The target was an L,D-transpeptidase catalytic domain-containing protein from Verrucomicrobiales, possibly just one domain of it: MRGRPSLVINLGEQMVYLFKGGELAGGSPISSGSEGYDTRPGRYSVIEKDIDHKSSIYGDYEDYQGNVIMQNIDNRKDPRPPDTRFEGAKMYYFMRIYGGVGMHQGYLPGYPASHGCIRLPGHMAEKFYYACPQGTPVQVVP

The starting binder was a nanobody of 113 residues: DVQLQASGGGSVQAGGSLRLSCVASQNNIDKMLNGWYRQVPGSQRERVALIFDGIIDYAGSVEGRFTISRDNAKNSIYLQMNNLKPEDSAVYYCRAFDGKDYWGQGTQVTVSS

Modelled complex:
Amino acid sequence: MRGRPSLVINLGEQMVYLFKGGELAGGSPISSGSEGYDTRPGRYSVIEKDIDHKSSIYGDYEDYQGNVIMQNIDNRKDPRPPDTRFEGAKMYYFMRIYGGVGMHQGYLPGYPASHGCIRLPGHMAEKFYYACPQGTPVQVVP
Amino acid sequence: DVQLQASGGGSVQAGGSLRLSCVASQNNIDKMLNGWYRQVPGSQRERVALIFDGIIDYAGSVEGRFTISRDNAKNSIYLQMNNLKPEDSAVYYCRAFDGKDYWGQGTQVTVSS
């Protein structure tokens, strides 16, 4: 008997669970979207995978020597200073669930702190990436 | 249907140690995600440590000081707490999860300066 993978993201708990054929196969702490960038409950799927994704929206403004001048940028909201460039955040083990929102490796401060994406610790992001093919059901619950 | 009984709390001076125990009513916790959580009055319950299938996660505030373990023969989950600090004072709850949540009744830990 083989179990099809599925994911449940529980925003209240700040946890993601992997099930295979209805049996628990994994669990990881997460950090989801902060106020104003809320990760939206719903039924989704893994619609795109990219092992070394680079954000076109979120990142830093750097000078041309590579020094960070402004960090934690949303380039739709934060004006770019003169003599800087946008450097997109690296999102390793990226799995998209809707729009600009996906699951990826990132820092977990213990509370919702992202611009909407689901951050996992590195080893868990890798495990979930390889366990979840494109099309894997993803349920996000409050 | 799992019932969890937590014990091992108490009062200790800062820098001291305590070992929490959580005994399950049935021999099935080895296939579940297990953890320890803590809560101070007026705050949300916070995750302290998780263990599932040999993979362990700690909250940053306790990493290096606390150790979660499991003894399947005794249906028990443990939390060894070393170098305790006053900010560790809380009611500690054990958890088992397989898609459904099971919680222990809690055990009080009080760390004085």

Let's look at the site, numbering each chain sequentially rather than by an antibody scheme. The target offered strands carrying Met15, Tyr17, Phe19 and the stretch from Leu24 to Pro29. Nearby were Glu13 and Pro121 in loops, and helical residues His123, Met124 and Lys127.

From the binder's CDR1, Leu33 rested on the target's Gly27. In CDR2, Leu50 met the target's Met15, Phe52 covered Leu24 through Gly26, and Asp57 lay against Pro29, as did framework Arg47. In CDR3, Phe97 sat on the target's Tyr17 and Leu24, while Arg95 formed a salt bridge with Glu13 and a hydrogen bond with Tyr17. The binder's Asp101 was also near Glu13, acid beside acid.

All the structures and binding effects here were predicted by computer, not measured in a laboratory. We'll compare each variant with the parent sequence, meaning the best design up to that point.

## Variant 1: I56K

Once I56K was made, binding was expected to increase relative to the parent sequence. In CDR2, Ile56 had no consistent contact with the target, and the lysine only grazed the target's His123. So faint a contact hardly explained the gain. The edit was carried forward.

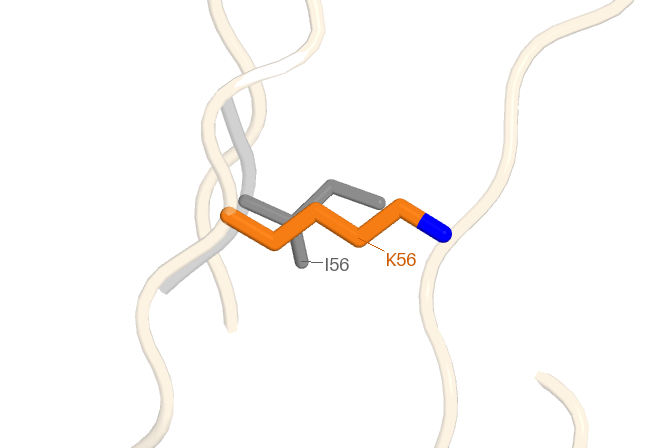
I56K, with no target residue near enough to draw; close-ups show old side chains in gray, new ones in orange and target residues in blue. Here and below, any dashes link polar atoms that lie close in one sampled model; the description keeps to bonds found in a majority of the models.

## Variant 2: I55D and D57F

For I55D with D57F, predicted binding was higher. Ile55 had only skimmed the target's helical residues, whereas Asp55 leaned on Met124 and formed a salt bridge with Lys127. Phe57 kept the contact with the target's Pro29 and extended it to Pro121, His123 and Met124. Meanwhile, the binder's Arg47 left Pro29 and hydrogen-bonded to the backbone of Glu13.

Pairing charges and covering a largely nonpolar patch with a ring both made chemical sense, though we couldn't divide the credit. Both edits joined I56K in the parent sequence.

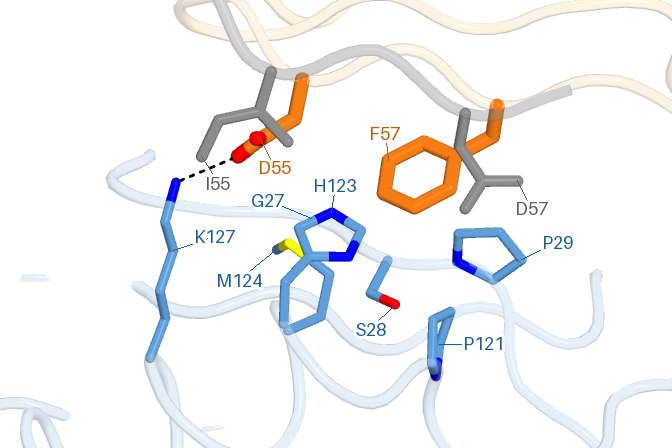
I55D and D57F with the target's Pro29, Pro121, His123, Met124 and Lys127.

## Variant 3: R95S and D101N

With R95S and D101N included, the binder was predicted to track the parent sequence closely. Ser95 lost arginine's links to the target's Glu13 and Tyr17, but Asn101 replaced a like-charge encounter with a hydrogen bond to Glu13. Those effects may have cancelled. The binder's Phe57 also slipped off His123 and Met124. Neither edit was kept.

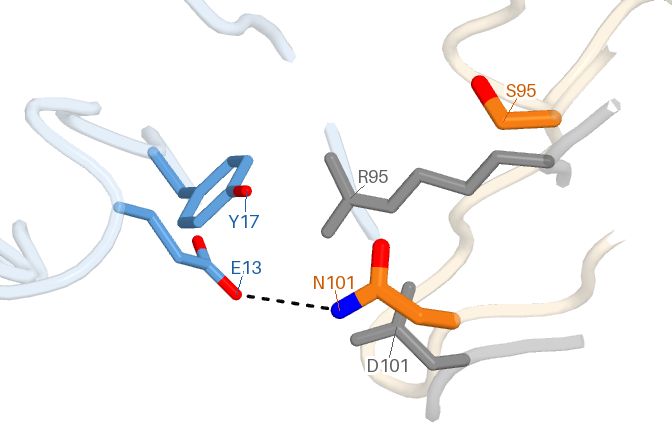
R95S and D101N with the target's Glu13 and Tyr17.

## Variant 4: F52L and G99S

F52L and G99S on the binder sent computed binding sharply down. Leu52 still reached the target's Leu24 and Gly26 but missed Ala25, and the binder's Leu33 came off Gly27. Ser99, like the glycine, just brushed the target's Phe19. A flat ring may have suited this shallow stretch of strand better, although the serine could also have contributed.

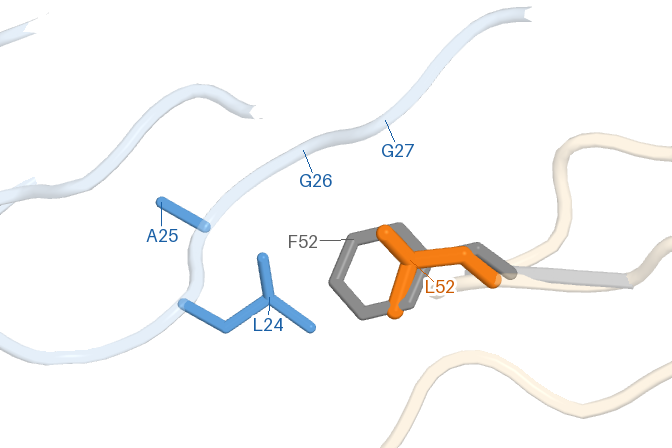
F52L with the target's Leu24 through Gly27.

## Variant 5: G99P

Assessed alone, G99P was predicted to bind less strongly than the parent sequence. Yet proline made firmer contact with the target's Phe19, and the binder's Arg47 regained Pro29. The contacts didn't account for the loss; perhaps CDR3 needed a backbone shape that glycine adopts easily.

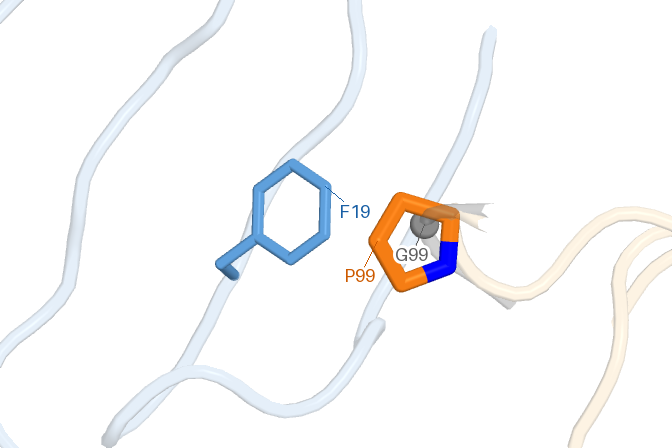
G99P with the target's Phe19.

## Variant 6: L33I and D98N

Against the parent sequence, L33I with D98N came out worse in the prediction. Ile33 traded the target's Gly27 for Tyr17 and Leu24, while Asn98 stayed at the fringe of Phe19 and Leu24, as aspartate had. Either the altered branching or the missing charge could have been responsible.

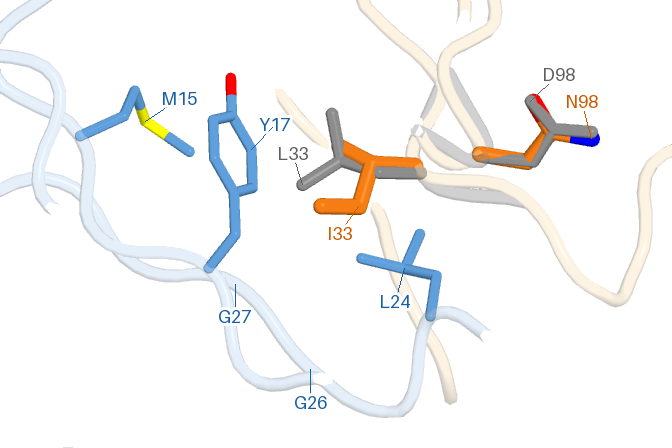
L33I and D98N with the target's Tyr17, Leu24 and Gly27.

## Variant 7: D55S and G99R

When D55S and G99R were introduced, binding was expected to decrease. Ser55 gave up the salt bridge to the target's Lys127 and only grazed His123 and Met124. Arg99 settled against the target's Phe19 and hydrogen-bonded to the backbone of Gly22. Those additions apparently failed to offset losing the charge pair, the glycine, or both.

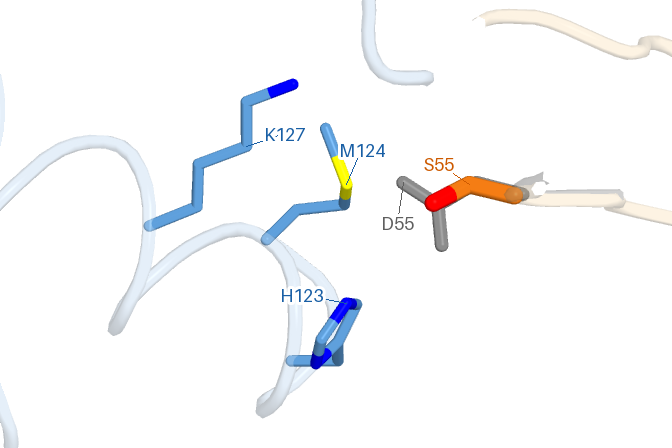
D55S with the target's His123, Met124 and Lys127.

## Variant 8: F97V

For F97V, modelled binding was lower. In the parent sequence, this CDR3 ring spanned the target's Tyr17, Phe19 and Leu24; valine reached only Tyr17. The binder's Arg47 picked up Pro29, but valine was probably too small for this hydrophobic patch.

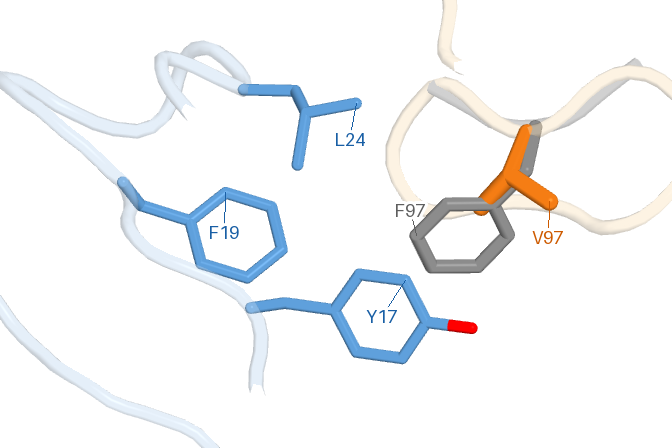
F97V with the target's Tyr17, Phe19 and Leu24.

## Variant 9: D55L and F57L

Carrying D55L and F57L, the binder was predicted to underperform the parent sequence by a wide margin. Leu55 still met the target's Met124 but could not pair with Lys127. Leu57 held Pro29 while losing Pro121, His123 and Met124. Simply being hydrophobic seemed insufficient here, with both the charge and the ring gone.

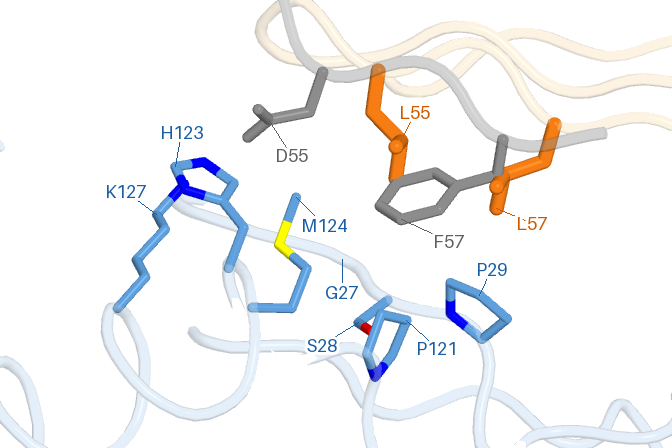
D55L and F57L with the target's Pro29, Pro121, His123, Met124 and Lys127.

## Variant 10: L33F and F57N

L33F and F57N together drove predicted binding far down. Phe33 added the target's Met15 and Tyr17 to its Gly27 contact, while small, polar Asn57 retained only Pro29. The shrunken contact at binder position 57 was the likelier culprit, though this pair couldn't establish that.

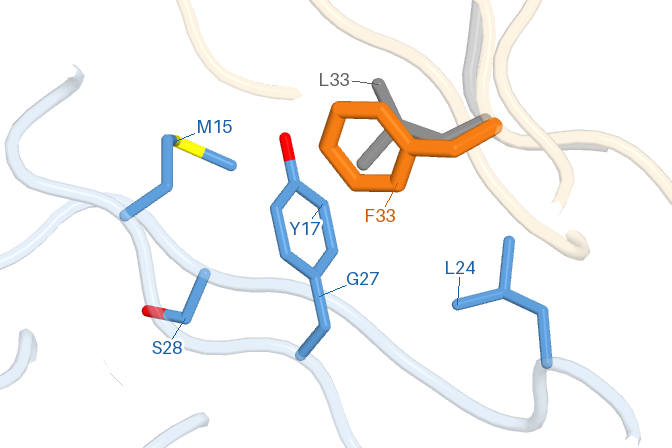
L33F with the target's Met15, Tyr17 and Gly27.

## Variant 11: F52Y and R95K

The variant with F52Y and R95K was computed to bind about as strongly as the parent sequence. Tyr52 preserved the ring's coverage of the target's Leu24 through Gly26 and added a hydrogen bond to the Ala25 backbone. Lys95 stayed positive but fell just short of proper contact with the target's Glu13 and Tyr17. A gain may have balanced a loss, and the parent sequence stood.

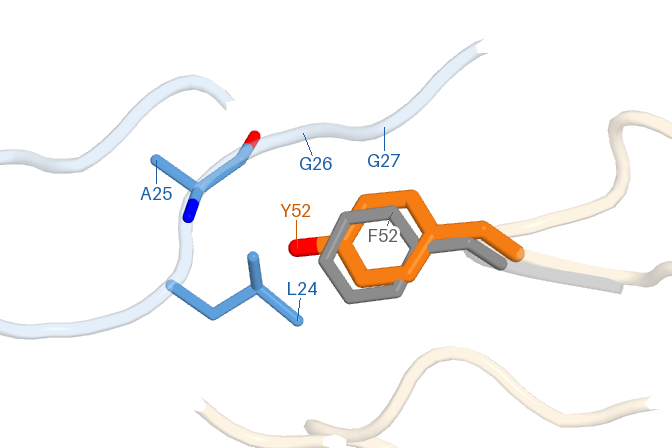
F52Y with the target's Leu24 through Gly27.

## Variant 12: L33R and D98T

Compared with the parent sequence, L33R with D98T was predicted to be much worse. Arg33 left the target's Gly27 to lie against Tyr17 and hydrogen-bond to it, and Thr98 had no lasting contact.

The whole binder shifted. Its Gln44 met the target's Tyr111, its Arg47 exchanged Met15 for Pro29 and the Gln14 backbone, and its Phe52 lost Ala25 and Gly26. A long, charged side chain may have fitted poorly over these strands, but the threonine wasn't ruled out.

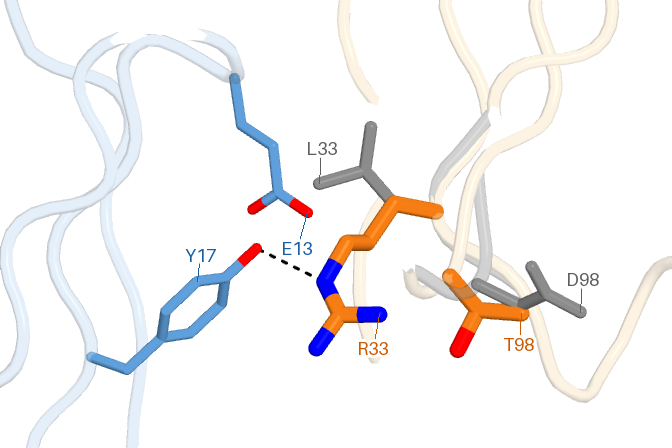
L33R and D98T with the target's Glu13 and Tyr17, the old binder laid onto the new pose.

## Variant 13: D101L

Once D101L was in place, binding was expected to stay level. Leucine removed the negative charge beside the target's Glu13 and made little contact itself. Elsewhere, the binder's Leu33 gained Met15 and Arg47 gained Pro29, while Phe57 lost His123 and Met124. Relieving the apparent repulsion brought no net benefit, so the edit was left behind.

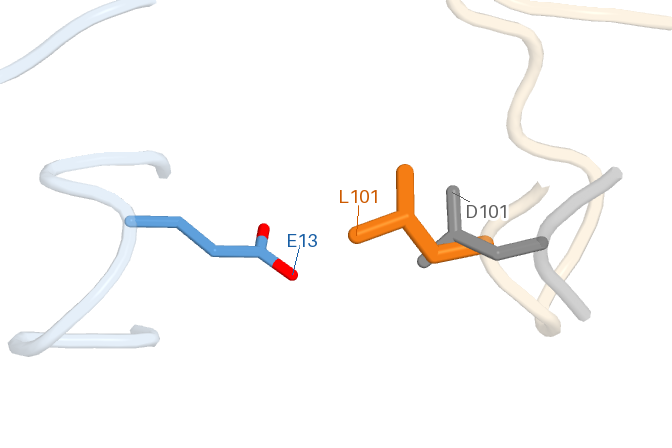
D101L with the target's Glu13.

## Variant 14: F97R

For F97R, predicted binding was far lower. Arginine, like valine earlier, kept the target's Tyr17 and lost Phe19 and Leu24. The larger penalty suggested an added cost for bringing charge into a hydrophobic patch.

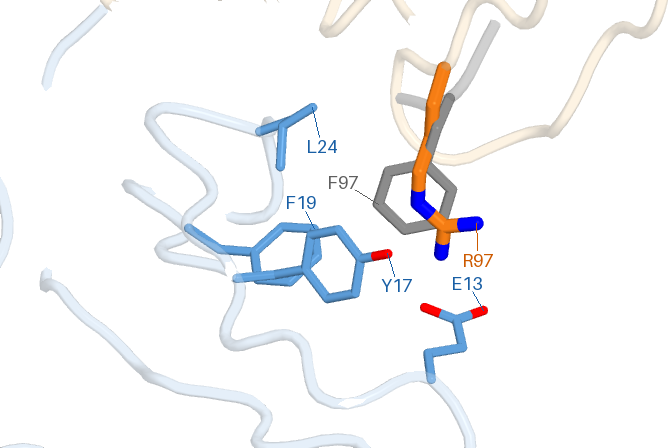
F97R with the target's Glu13, Tyr17, Phe19 and Leu24.

## Variant 15: F57V

With F57V included, the binder was expected to fall behind the parent sequence. Valine touched the target's Pro29 and Met124 but not Pro121 or His123, and the binder's Arg47 returned to Pro29. This single edit isolated the ring's value. Its reach toward Pro121 may have mattered, since leucine and asparagine missed that residue too.

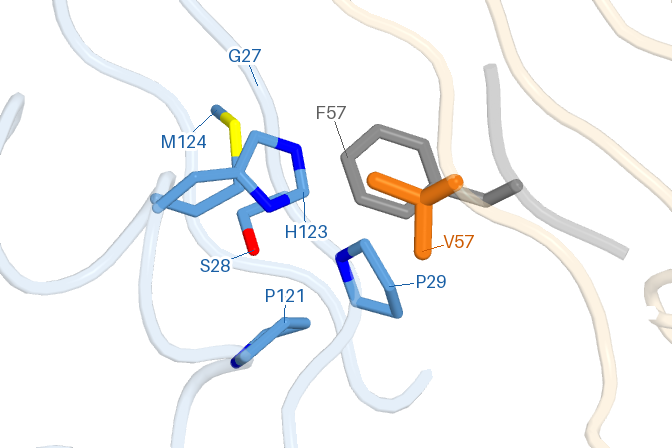
F57V with the target's Pro29, Pro121, His123 and Met124.

## Variant 16: L33Y

L33Y on the binder left computed binding roughly flat. Tyrosine spread from the target's Gly27 onto Met15, Tyr17 and Gly26, and hydrogen-bonded to the Gly27 backbone, while the binder's Arg47 lost Met15. There was evidently room for a ring, but the extra contact brought no predicted advantage, and Leu33 stayed.

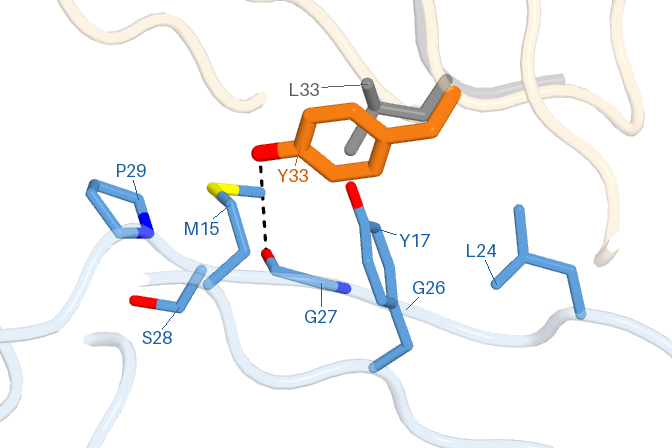
L33Y with the target's Met15, Tyr17, Gly26 and Gly27.

## Variant 17: R95S and D98Q

The variant combining R95S and D98Q was predicted to bind far less strongly. Ser95 again abandoned the target's Glu13 and Tyr17, and the binder's Phe57 again lost His123 and Met124. Gln98 drew away from the target's Phe19 and only skimmed Leu24.

Remember that R95S had been tolerated alongside D101N. Here Asp101 remained without arginine's neighboring positive charge, which may have hurt; alternatively, Asp98 mattered more than its faint contacts suggested.

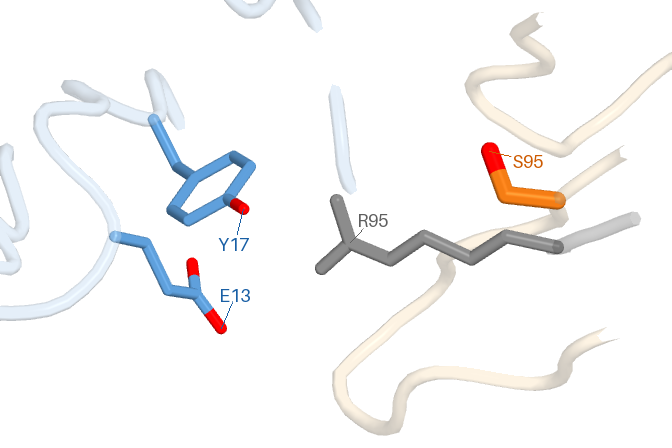
R95S with the target's Glu13 and Tyr17.

## Variant 18: D55S and R95I

Set against the parent sequence, D55S with R95I was far worse in the prediction. The binder could not be placed reliably, so we had no new contacts to interpret. The edits removed the side chains that had paired with the target's Lys127 and Glu13, and losing both salt bridges was a plausible cause.

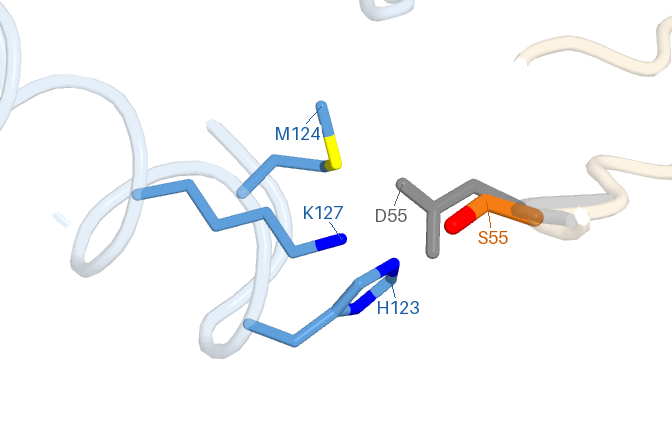
D55S with the target's His123, Met124 and Lys127, the variant laid onto the earlier design's pose.

## What the predictions favored

The best design was variant 2, carrying I55D, I56K and D57F: DVQLQASGGGSVQAGGSLRLSCVASQNNIDKMLNGWYRQVPGSQRERVALIFDGDKFYAGSVEGRFTISRDNAKNSIYLQMNNLKPEDSAVYYCRAFDGKDYWGQGTQVTVSS

It was predicted to bind far better than the starting nanobody, with moderate confidence in the modelled interface.

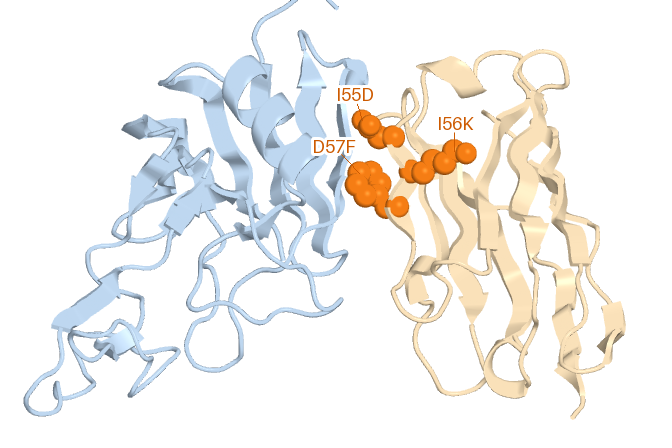
The whole final complex, with the target in pale blue, the binder in pale orange and the side chains that differ from the start as orange spheres.

So what did this target want? The predictions favored aromatic rings on its nonpolar surfaces: the binder's Phe97 over Tyr17, Phe19 and Leu24, and its Phe57 reaching from Pro29 toward Pro121 and the helix. Less directly, they favored phenylalanine or tyrosine at binder position 52, over the target's Leu24 through Gly26.

Around those rings, they favored the binder's Asp55 facing Lys127 and its Arg95 facing Glu13, though neither was tested alone and Arg95 was replaceable in some combinations. They also preferred lysine at binder position 56 and glycine at 99, and accepted leucine or tyrosine at 33. Every variant that replaced Asp98 fared worse, always alongside another edit.

The changes to avoid, by these predictions, were shrinking the rings, putting positive charge at binder position 97 and possibly 33, and removing both salt bridges together.